Q: The target is an addiction module toxin of the RelE/StbE family.

Target sequence: MMELHWTTHAIQDREAIYDYIEANNPSAALALDELFAEKAARLINQPSLGRPGRVPGTREWVAHQNYILVYDVVGRSVRMLRILHAARQWPP

Starting nanobody, numbered sequentially along the chain: EVQLVESGGGLVQPGGSLRLSCAASGFAFSDHSMSWVRQAPGKGLEWIGRIRFNGRTKYNPSLKSLVTISRDNSKNTLYLQMNSLRAEDTATYYCARYKIGSGNSNTITASDFKYWGQGTTVTVSS

A model of the two together, with the target as the first chain:
């Protein structure tokens, strides 16, 4: 069974996004944070949902219209690396 | 399937203390925010507070001095410590998990939760 791990950077991203939204909409902040947790958990059973990421060795999944989950798969672990705001023209 | 089971309710005297527990299963408890909500007989639901996956808490201002929410992720258990209990704290107490999707309010209400426990009843009486 694969395991899900949240890296320090991914947790920092979750908190920054949460705090930004909570300032004006606590209900939306909670609902979105729950979405991140649920989407990440789905990768345990479907680690190939994301496309190959711009950073070699990573994958990216557009799990929300405004946010991209960045992860990799190492051994039996799915590791959440970042949560990025999906810019209309997201770079590298 | 997601299950939430509250326990620890009972009869307590005014001024007393009580700790409620919520056993969670069927989801990655350590990754999710949780709330405590209560409903006094004949009244609507009252949000008590929430604890985020990382332990950060926020409380209903009217209850802040009386309650402490904590979690033990190694045991998949959510706790509510209540102190200085009064007759008006008599209620059924529920733990609840937030729904996914959009919120559109600056007020947490019952519609923000998808999963609920069965509740545990606290009676504060002499």
């Amino acid at each position: 069974m694969m395991e899900l791990h949240w890296t320090t950077h991914a947790i920092q991203d979750r908190e920054a996004i949460y705090d930004y939204i909570e300032a004006n909409n606590p209900s939306a902040a909670l609902a979105l944070d729950e979405l991140f947790a649920e989407k990440a958990a789905r990768l345990i059973n479907q680690p190939s949902l994301g496309r190959p990421g711009r950073v070699p060795g990573t994958r990216e999944w557009v799990a929300h219209q405004n946010y991209i989950l960045v992860y990799d798969v190492v051994g039996r672990s799915v590791r959440m690396l970042r949560i990025l705001h999906a810019a209309r023209q997201w770079p590298p | 399937e997601v299950q939430l089971v509250e326990s620890g309710g009972g009869l307590v005297q005014p001024g007393g203390s009580l700790r409620l527990s919520c056993a969670a299963s069927g989801f990655a408890f350590s990754d999710h925010s949780m709330s405590w909500v209560r409903q006094a007989p004949g009244k609507g639901l009252e949000w008590i507070g929430r604890i985020r996956f990382n332990g950060r808490t926020k409380y209903n201002p009217s209850l802040k001095s009386l309650v402490t929410i904590s979690r033990d992720n190694s045991k998949n258990t959510l706790y509510l410590q209540m102190n200085s209990l009064r007759a008006e704290d008599t209620a059924t107490y529920y733990c609840a998990r937030y729904k996914i999707g959009s919120g559109n309010s600056n007020t947490i209400t019952a519609s923000d939760f998808k999963y609920w426990g069965q509740g545990t009843t606290v009676t504060v009486s002499s």

A: Every structure and effect described here is computed by a predictive model, not measured.

Q: Should I expect R52D+I100L+N104Q to leave binding intact, or change it?

A: The prediction is a change for the worse. The binder's Arg52, in CDR2, forms salt bridges with target Glu15 and Asp33. In CDR3, Ile100 rests against target Leu35 and Glu38, while Asn104 grazes target Ser27. The variant cannot be placed reliably. Aspartate facing two acids is a plausible cause, though no replacement is isolated.

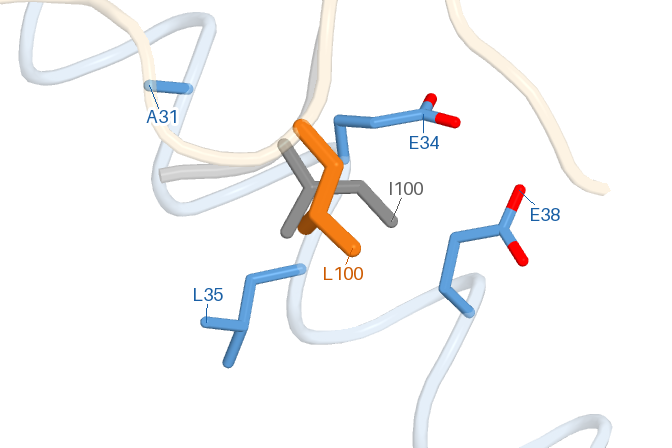
I100L near target Ala31, Glu34, Leu35 and Glu38, with the old side chain gray, the new one orange and target residues blue. The close-ups each come from a single predicted structure, whose polar contacts are dashed; the text counts only contacts that most of the models share.

Q: If R52Y+S105L were built, would it beat the starting design?

A: Probably not; it would fall far short, with no dependable pose. Binder Ser105 only skims the target, so the likelier problem is that neutral tyrosine cannot supply Arg52's salt bridges.

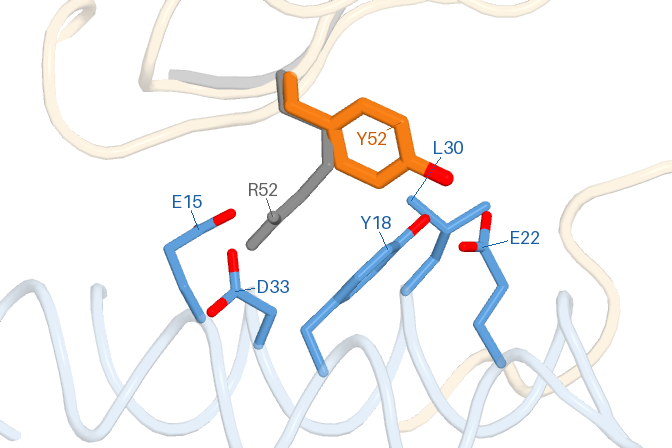
R52Y, overlaid on the earlier pose, near target Glu15, Tyr18 and Asp33.

Q: Suppose K99Q+N104H were introduced. What would happen to binding?

A: It would probably weaken, and the pose becomes uncertain. Both original CDR3 residues only brush the target, so their contacts do not explain this.

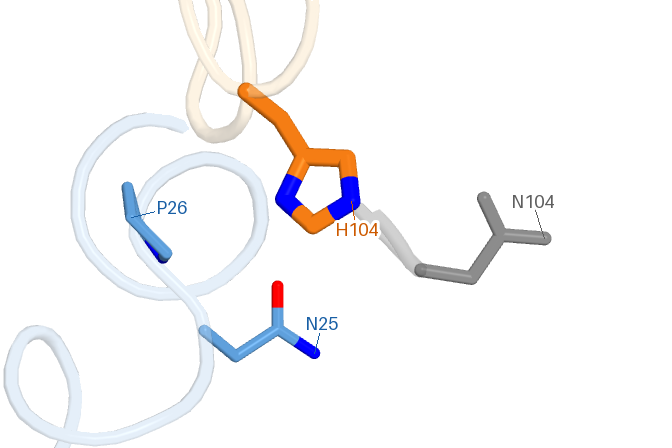
N104H, overlaid on the earlier pose, beside target Asn25 and Pro26.

Q: How does D31V+Y98P compare with the working design?

A: It probably underperforms. Binder Asp31 has a backbone hydrogen bond to target Arg14, and binder Tyr98 lies against target Leu30. The variant has no reliable placement. Proline removes an aromatic ring and may distort CDR3, but either replacement could be responsible.

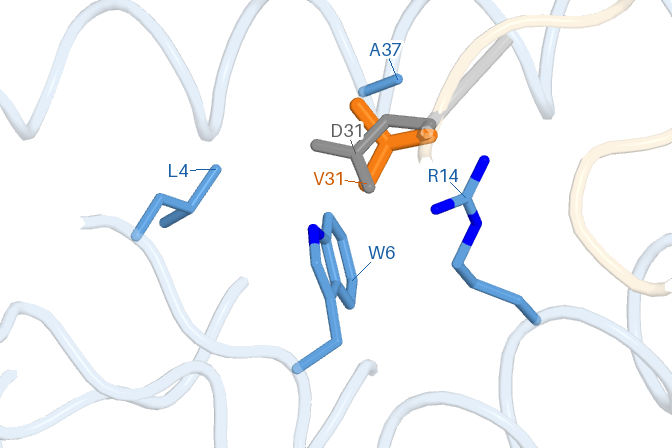
D31V near target Leu4, Trp6, Arg14 and Ala37.

Q: True or false: H32R would boost affinity.

A: False; predicted affinity stays about level, so His32 remains. This CDR1 histidine hydrogen-bonds to target Glu34 and contacts target Ala37 and Glu38. Arginine makes salt bridges with both glutamates, but binder Arg97 loses its own to Glu38, perhaps cancelling the gain.

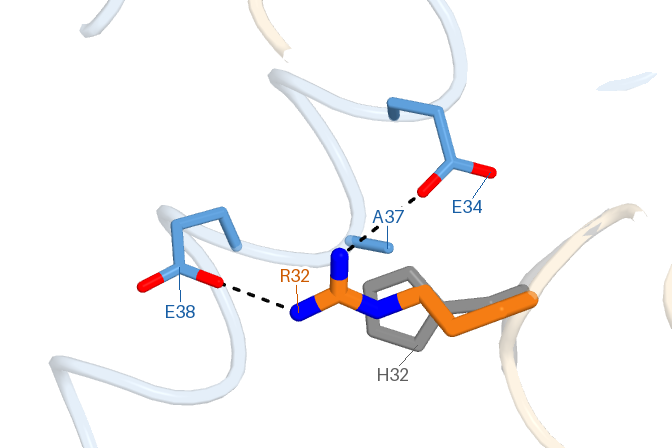
H32R beside target Glu34, Ala37 and Glu38.

Q: Does R50Y+I100P improve binding over the working design?

A: Yes, predicted binding improves greatly, and this becomes the working design. In CDR2, Tyr50 keeps arginine's hydrogen bond to target Tyr18 and trades a salt bridge with target Glu22 for packing against target Leu30. Pro100 retains isoleucine's contacts and adds target Glu34. Covering a leucine with an aromatic ring may help, as may a compact residue at 100; this step cannot separate them.

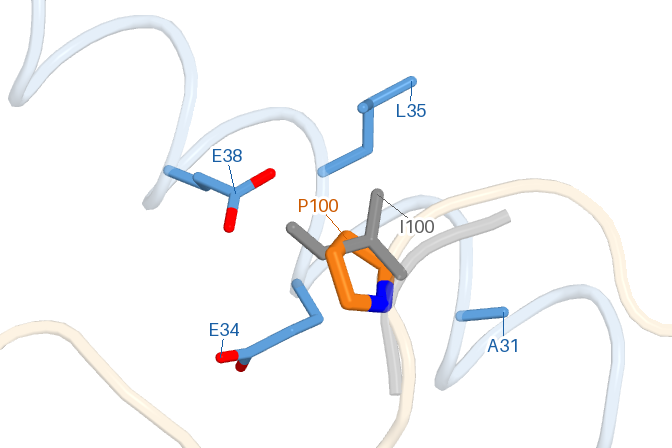
I100P beside target Ala31, Glu34, Leu35 and Glu38.

Q: Should I expect A28I to change binding?

A: Yes, for the better in the prediction, and it is carried forward. Ala28 in CDR1 has no consistent contact, whereas isoleucine reaches target Leu4, plausibly extending the hydrophobic interface. Other contacts shift too, with binder Asp31 gaining a hydrogen bond to target Trp6.

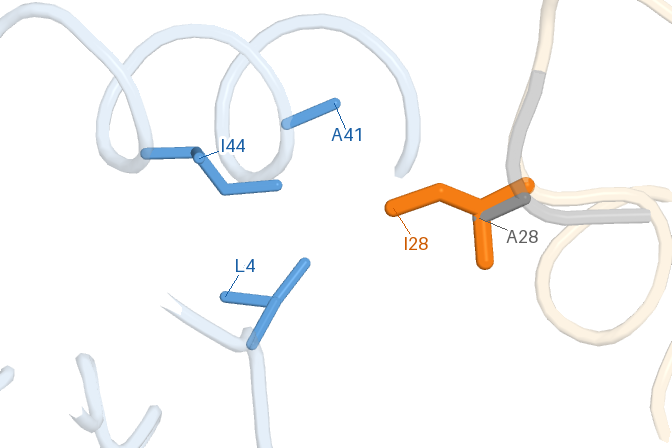
A28I near target Leu4, Ala41 and Ile44.

Q: Would an S102I+D112S variant beat the working design?

A: Probably not; it would trail by a wide margin. Binder Ser102 grazes target Ala31, and binder Asp112 can hydrogen-bond to target Ser27, though not in every model. Neither replacement holds a contact and the pose changes, suggesting that the originals may help shape CDR3.

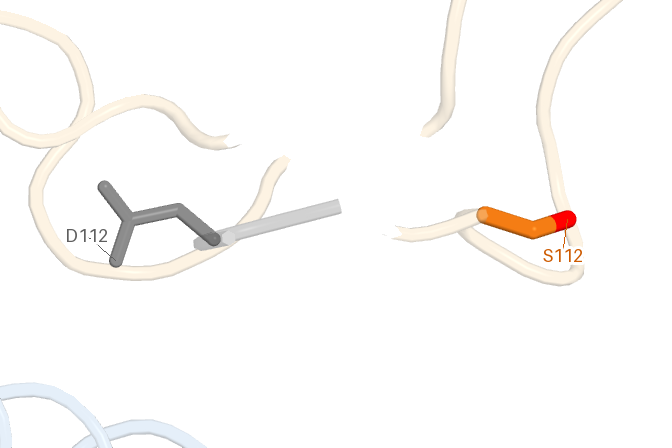
D112S, with the old binder overlaid on the new pose and no target residue close enough to draw.

Q: What would happen with Y50F+P100A+N106G?

A: Binding would likely improve, so all three join the working design. Phe50 loses the hydrogen bond to target Tyr18 but still covers target Leu30, suggesting that the ring matters more than the hydroxyl. Ala100 keeps proline's contacts, and position 106 stays peripheral. Binder Ser33 and Tyr98 gain hydrogen bonds to target Glu34 and Ser27, respectively. No single replacement can take the credit.

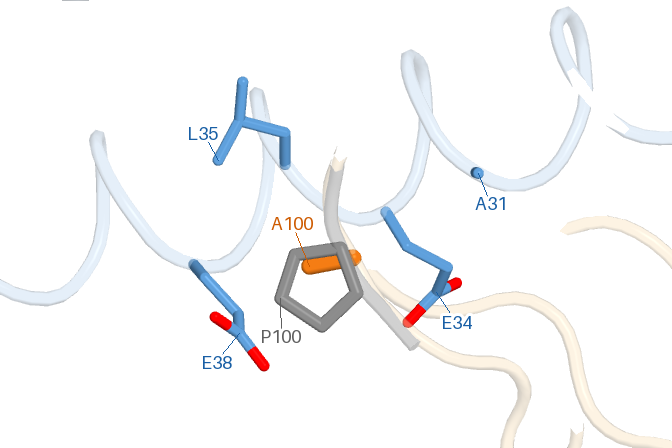
P100A beside target Ala31, Glu34, Leu35 and Glu38.

Q: How does A100I+G106Q measure up?

A: It probably does worse than the working design. Ile100 touches the same target residues as alanine, and Gln106 adds a hydrogen bond to the backbone of target Asn24. The contacts do not explain the decline, though extra bulk might fit less comfortably.

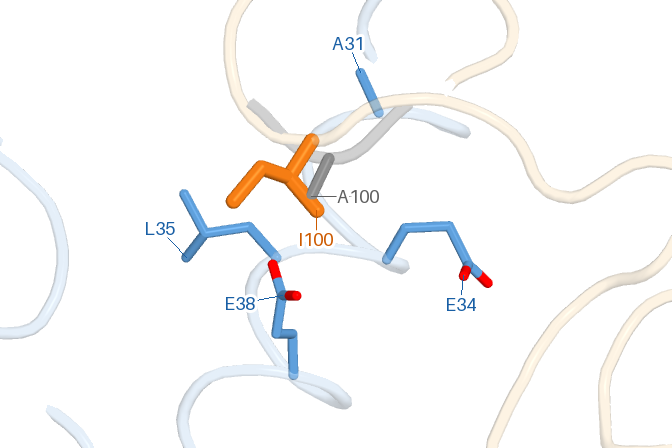
A100I beside target Ala31, Glu34, Leu35 and Glu38.

Q: True or false: R97S+K99R would raise affinity.

A: False; predicted affinity goes down. Arg97 in CDR3 pairs with target Glu34 and Glu38, and serine engages neither. Binder position 99 stays marginal, so the lost salt bridges are the likelier cause.

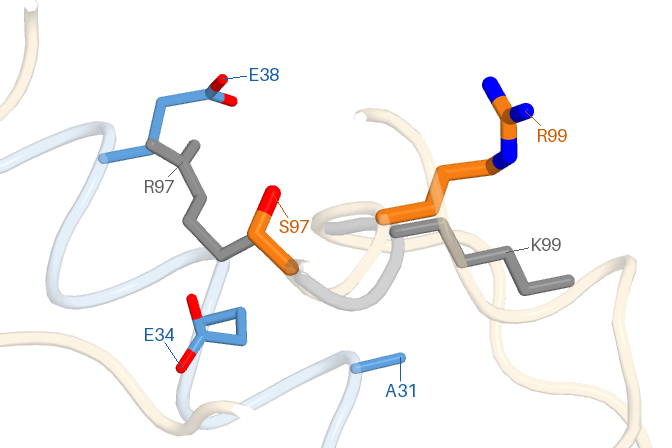
R97S+K99R near target Ala31, Glu34 and Glu38.

Q: Does the I28R+K58V+G106N version bind better?

A: No, modelled binding is on a par, and the working design stands. Arg28 keeps the contact with target Leu4 and hydrogen-bonds to its backbone, while Asn106 bonds to target Asn25. Val58 gives up lysine's salt bridge with target Glu22. Gains and losses may balance.

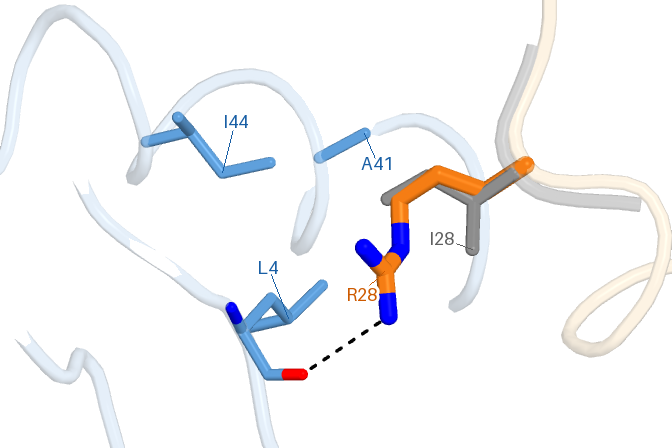
I28R near target Leu4, Ala41 and Ile44.

Q: Would R52N+R97E+G101P leave binding intact?

A: No, it is predicted to be far worse, with no trustworthy pose. Both binder arginines that pair with acids here are removed, and Glu97 would bring negative charge toward target Glu34 and Glu38. Binder Gly101 also bonds backbone to backbone with target Ala31 and Leu32, and proline has no amide hydrogen to donate. Any of these could contribute.

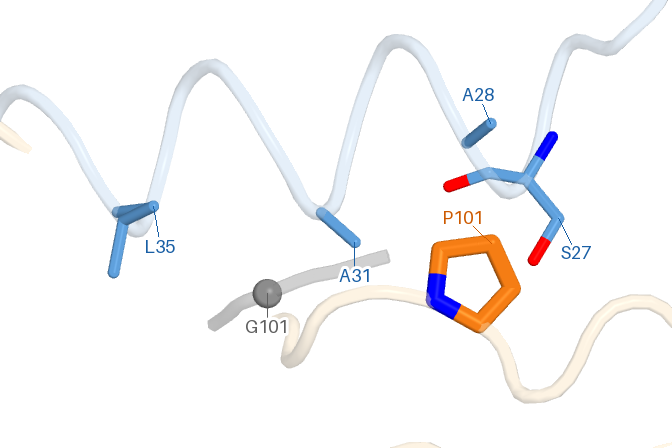
G101P, overlaid on the earlier pose, near target Ser27, Ala28, Ala31 and Leu35.

Q: If built, would F50R+A100S+G101P beat the working design?

A: Probably not; it would fall far behind. Arg50 regains target Tyr18 and Glu22 but leaves Leu30. Ser100 hydrogen-bonds to target Glu38 where alanine packed, and Pro101 exchanges glycine's backbone bonds for contact with target Ala31 and Leu35. The new contacts apparently cannot make up for the aromatic packing and backbone pairing.

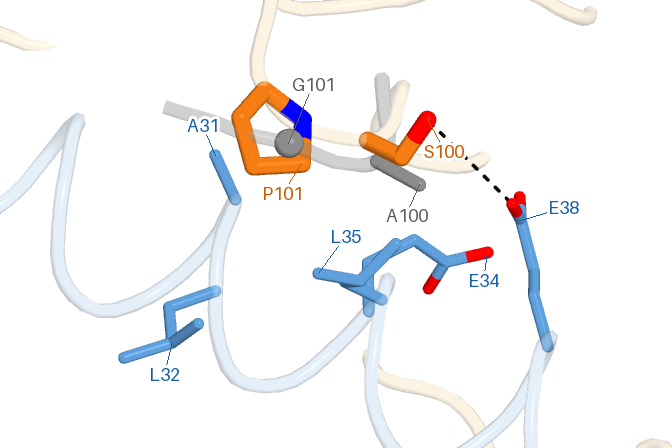
A100S+G101P near target Ala31, Leu32, Leu35 and Glu38.

Q: Suppose K99F+G101M+S102L were introduced. What follows?

A: Binding would probably weaken. Binder positions 99 and 102 touch only lightly before and after, while Met101 loses glycine's backbone bonds and merely brushes target Ala31. Bulky side chains may prevent this loop's close approach.

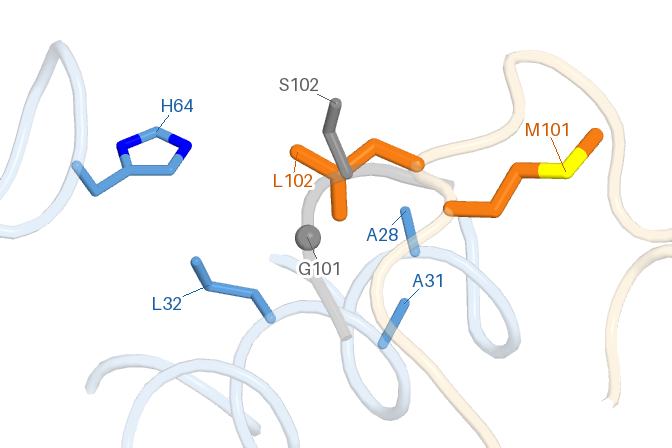
G101M+S102L near target Ala31, Leu32 and His64, with the old binder overlaid on the new pose.

Q: How does D31V+F53N+R56H compare?

A: It probably underperforms badly, and its placement is unresolved. Valine cannot make Asp31's side-chain hydrogen bonds. Asparagine lacks the Phe53 ring that lies across target Ile11, Arg14 and Glu15, and mostly neutral histidine is a poor substitute for Arg56's salt bridges with target Glu15 and Asp19. Their separate costs are unknown.

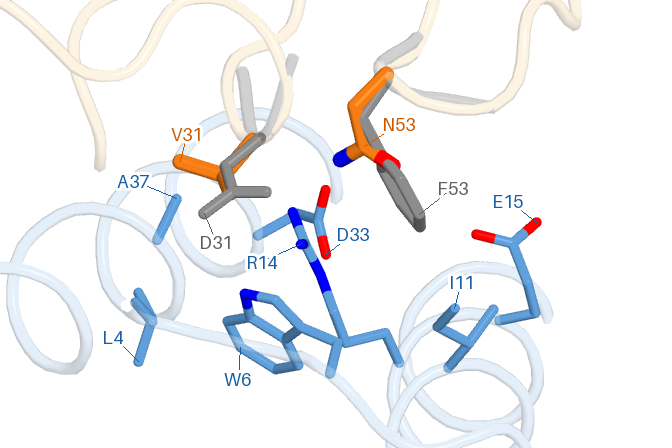
D31V+F53N, overlaid on the earlier pose, near target Trp6, Ile11, Arg14 and Glu15.

Q: True or false: R52S+R56Y would increase affinity.

A: False; expected affinity drops sharply, and no clear pose emerges. These CDR2 arginines together engage target Glu15, Asp19 and Asp33, so neutral replacements presumably leave that acidic patch without partners.

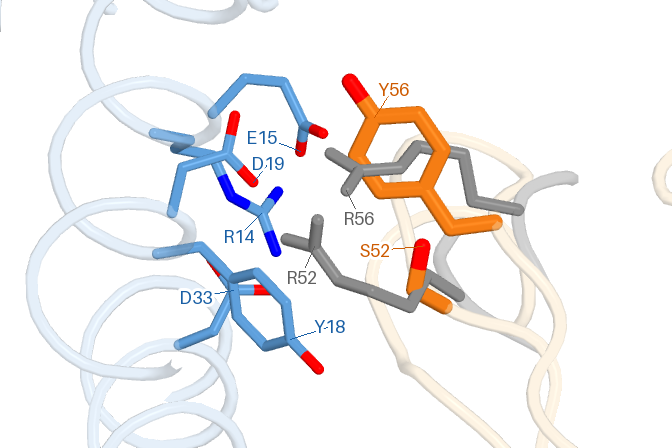
R52S+R56Y, overlaid on the earlier pose, near target Glu15, Tyr18, Asp19 and Asp33.

Q: Is binding improved with R97Y+I108T?

A: No, computed binding declines steeply. Tyr97 only skims the target glutamates that arginine paired with, and Thr108 loses isoleucine's packing against target Pro26, Ser27 and Leu30. A new salt bridge from binder Lys114 to target Glu38 appears insufficient to compensate.

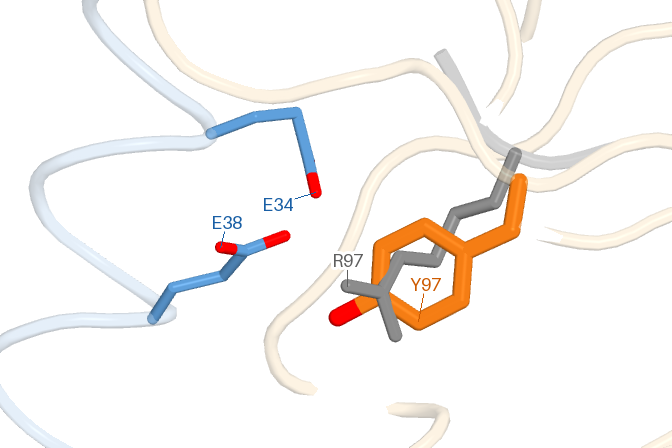
R97Y beside target Glu34 and Glu38.

Q: Should I expect R52K+D112L to preserve binding, or change it?

A: Expect a change for the worse. Lys52 keeps target Glu15 and Tyr18 but misses Asp33, suggesting that arginine's broader charged group is better at spanning both acids. Leu112 sits more firmly against target Ser27 than aspartate does, but binder Tyr98 loses its hydrogen bond there, so either replacement may contribute.

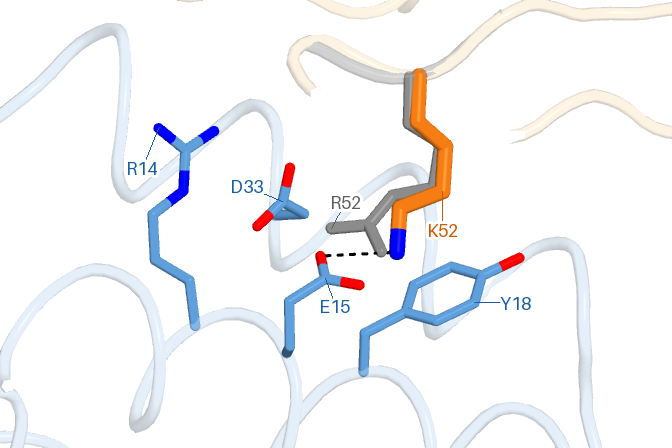
R52K near target Arg14, Glu15, Tyr18 and Asp33.

Q: Which design is best overall?

A: The one carrying A28I+R50F+I100A+N106G relative to the start, which it is predicted to outperform by a large margin, with a confidently modelled interface.

Its sequence: EVQLVESGGGLVQPGGSLRLSCAASGFIFSDHSMSWVRQAPGKGLEWIGFIRFNGRTKYNPSLKSLVTISRDNSKNTLYLQMNSLRAEDTATYYCARYKAGSGNSGTITASDFKYWGQGTTVTVSS

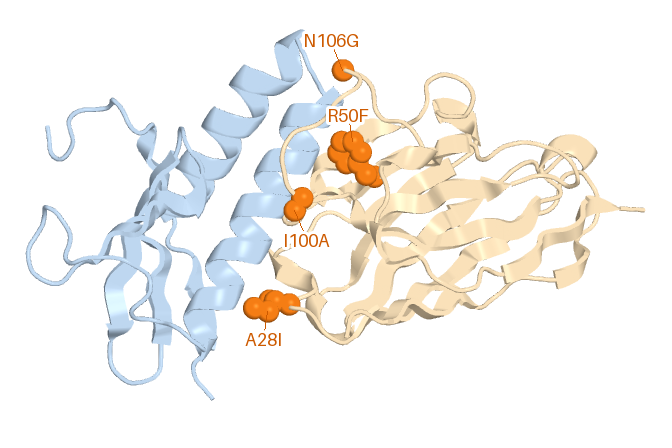
The whole final complex, with the target pale blue, the binder pale orange and side chains that differ from the start as orange spheres.

Q: What does this target want from a binder?

A: The predictions favor positive charge facing its acids: binder Arg52 and Arg56 for target Glu15, Asp19 and Asp33, and binder Arg97 for target Glu34 and Glu38. They also favor hydrophobic cover, with binder Phe50, Tyr98 and Ile108 around target Leu30, binder Phe53 on target Ile11, and a side chain at 28 long enough to reach target Leu4. In CDR3, they prefer a small residue at 100 and glycine at 101 for backbone pairing.

They disfavor removing those arginines, even for lysine at 52, or crowding binder positions 100 to 102. More positive charge is not automatically useful: arginine at 32 changes little, and designs with an aromatic ring at 50 fare better than those with arginine. Since most steps combine replacements, most of these preferences remain inferences.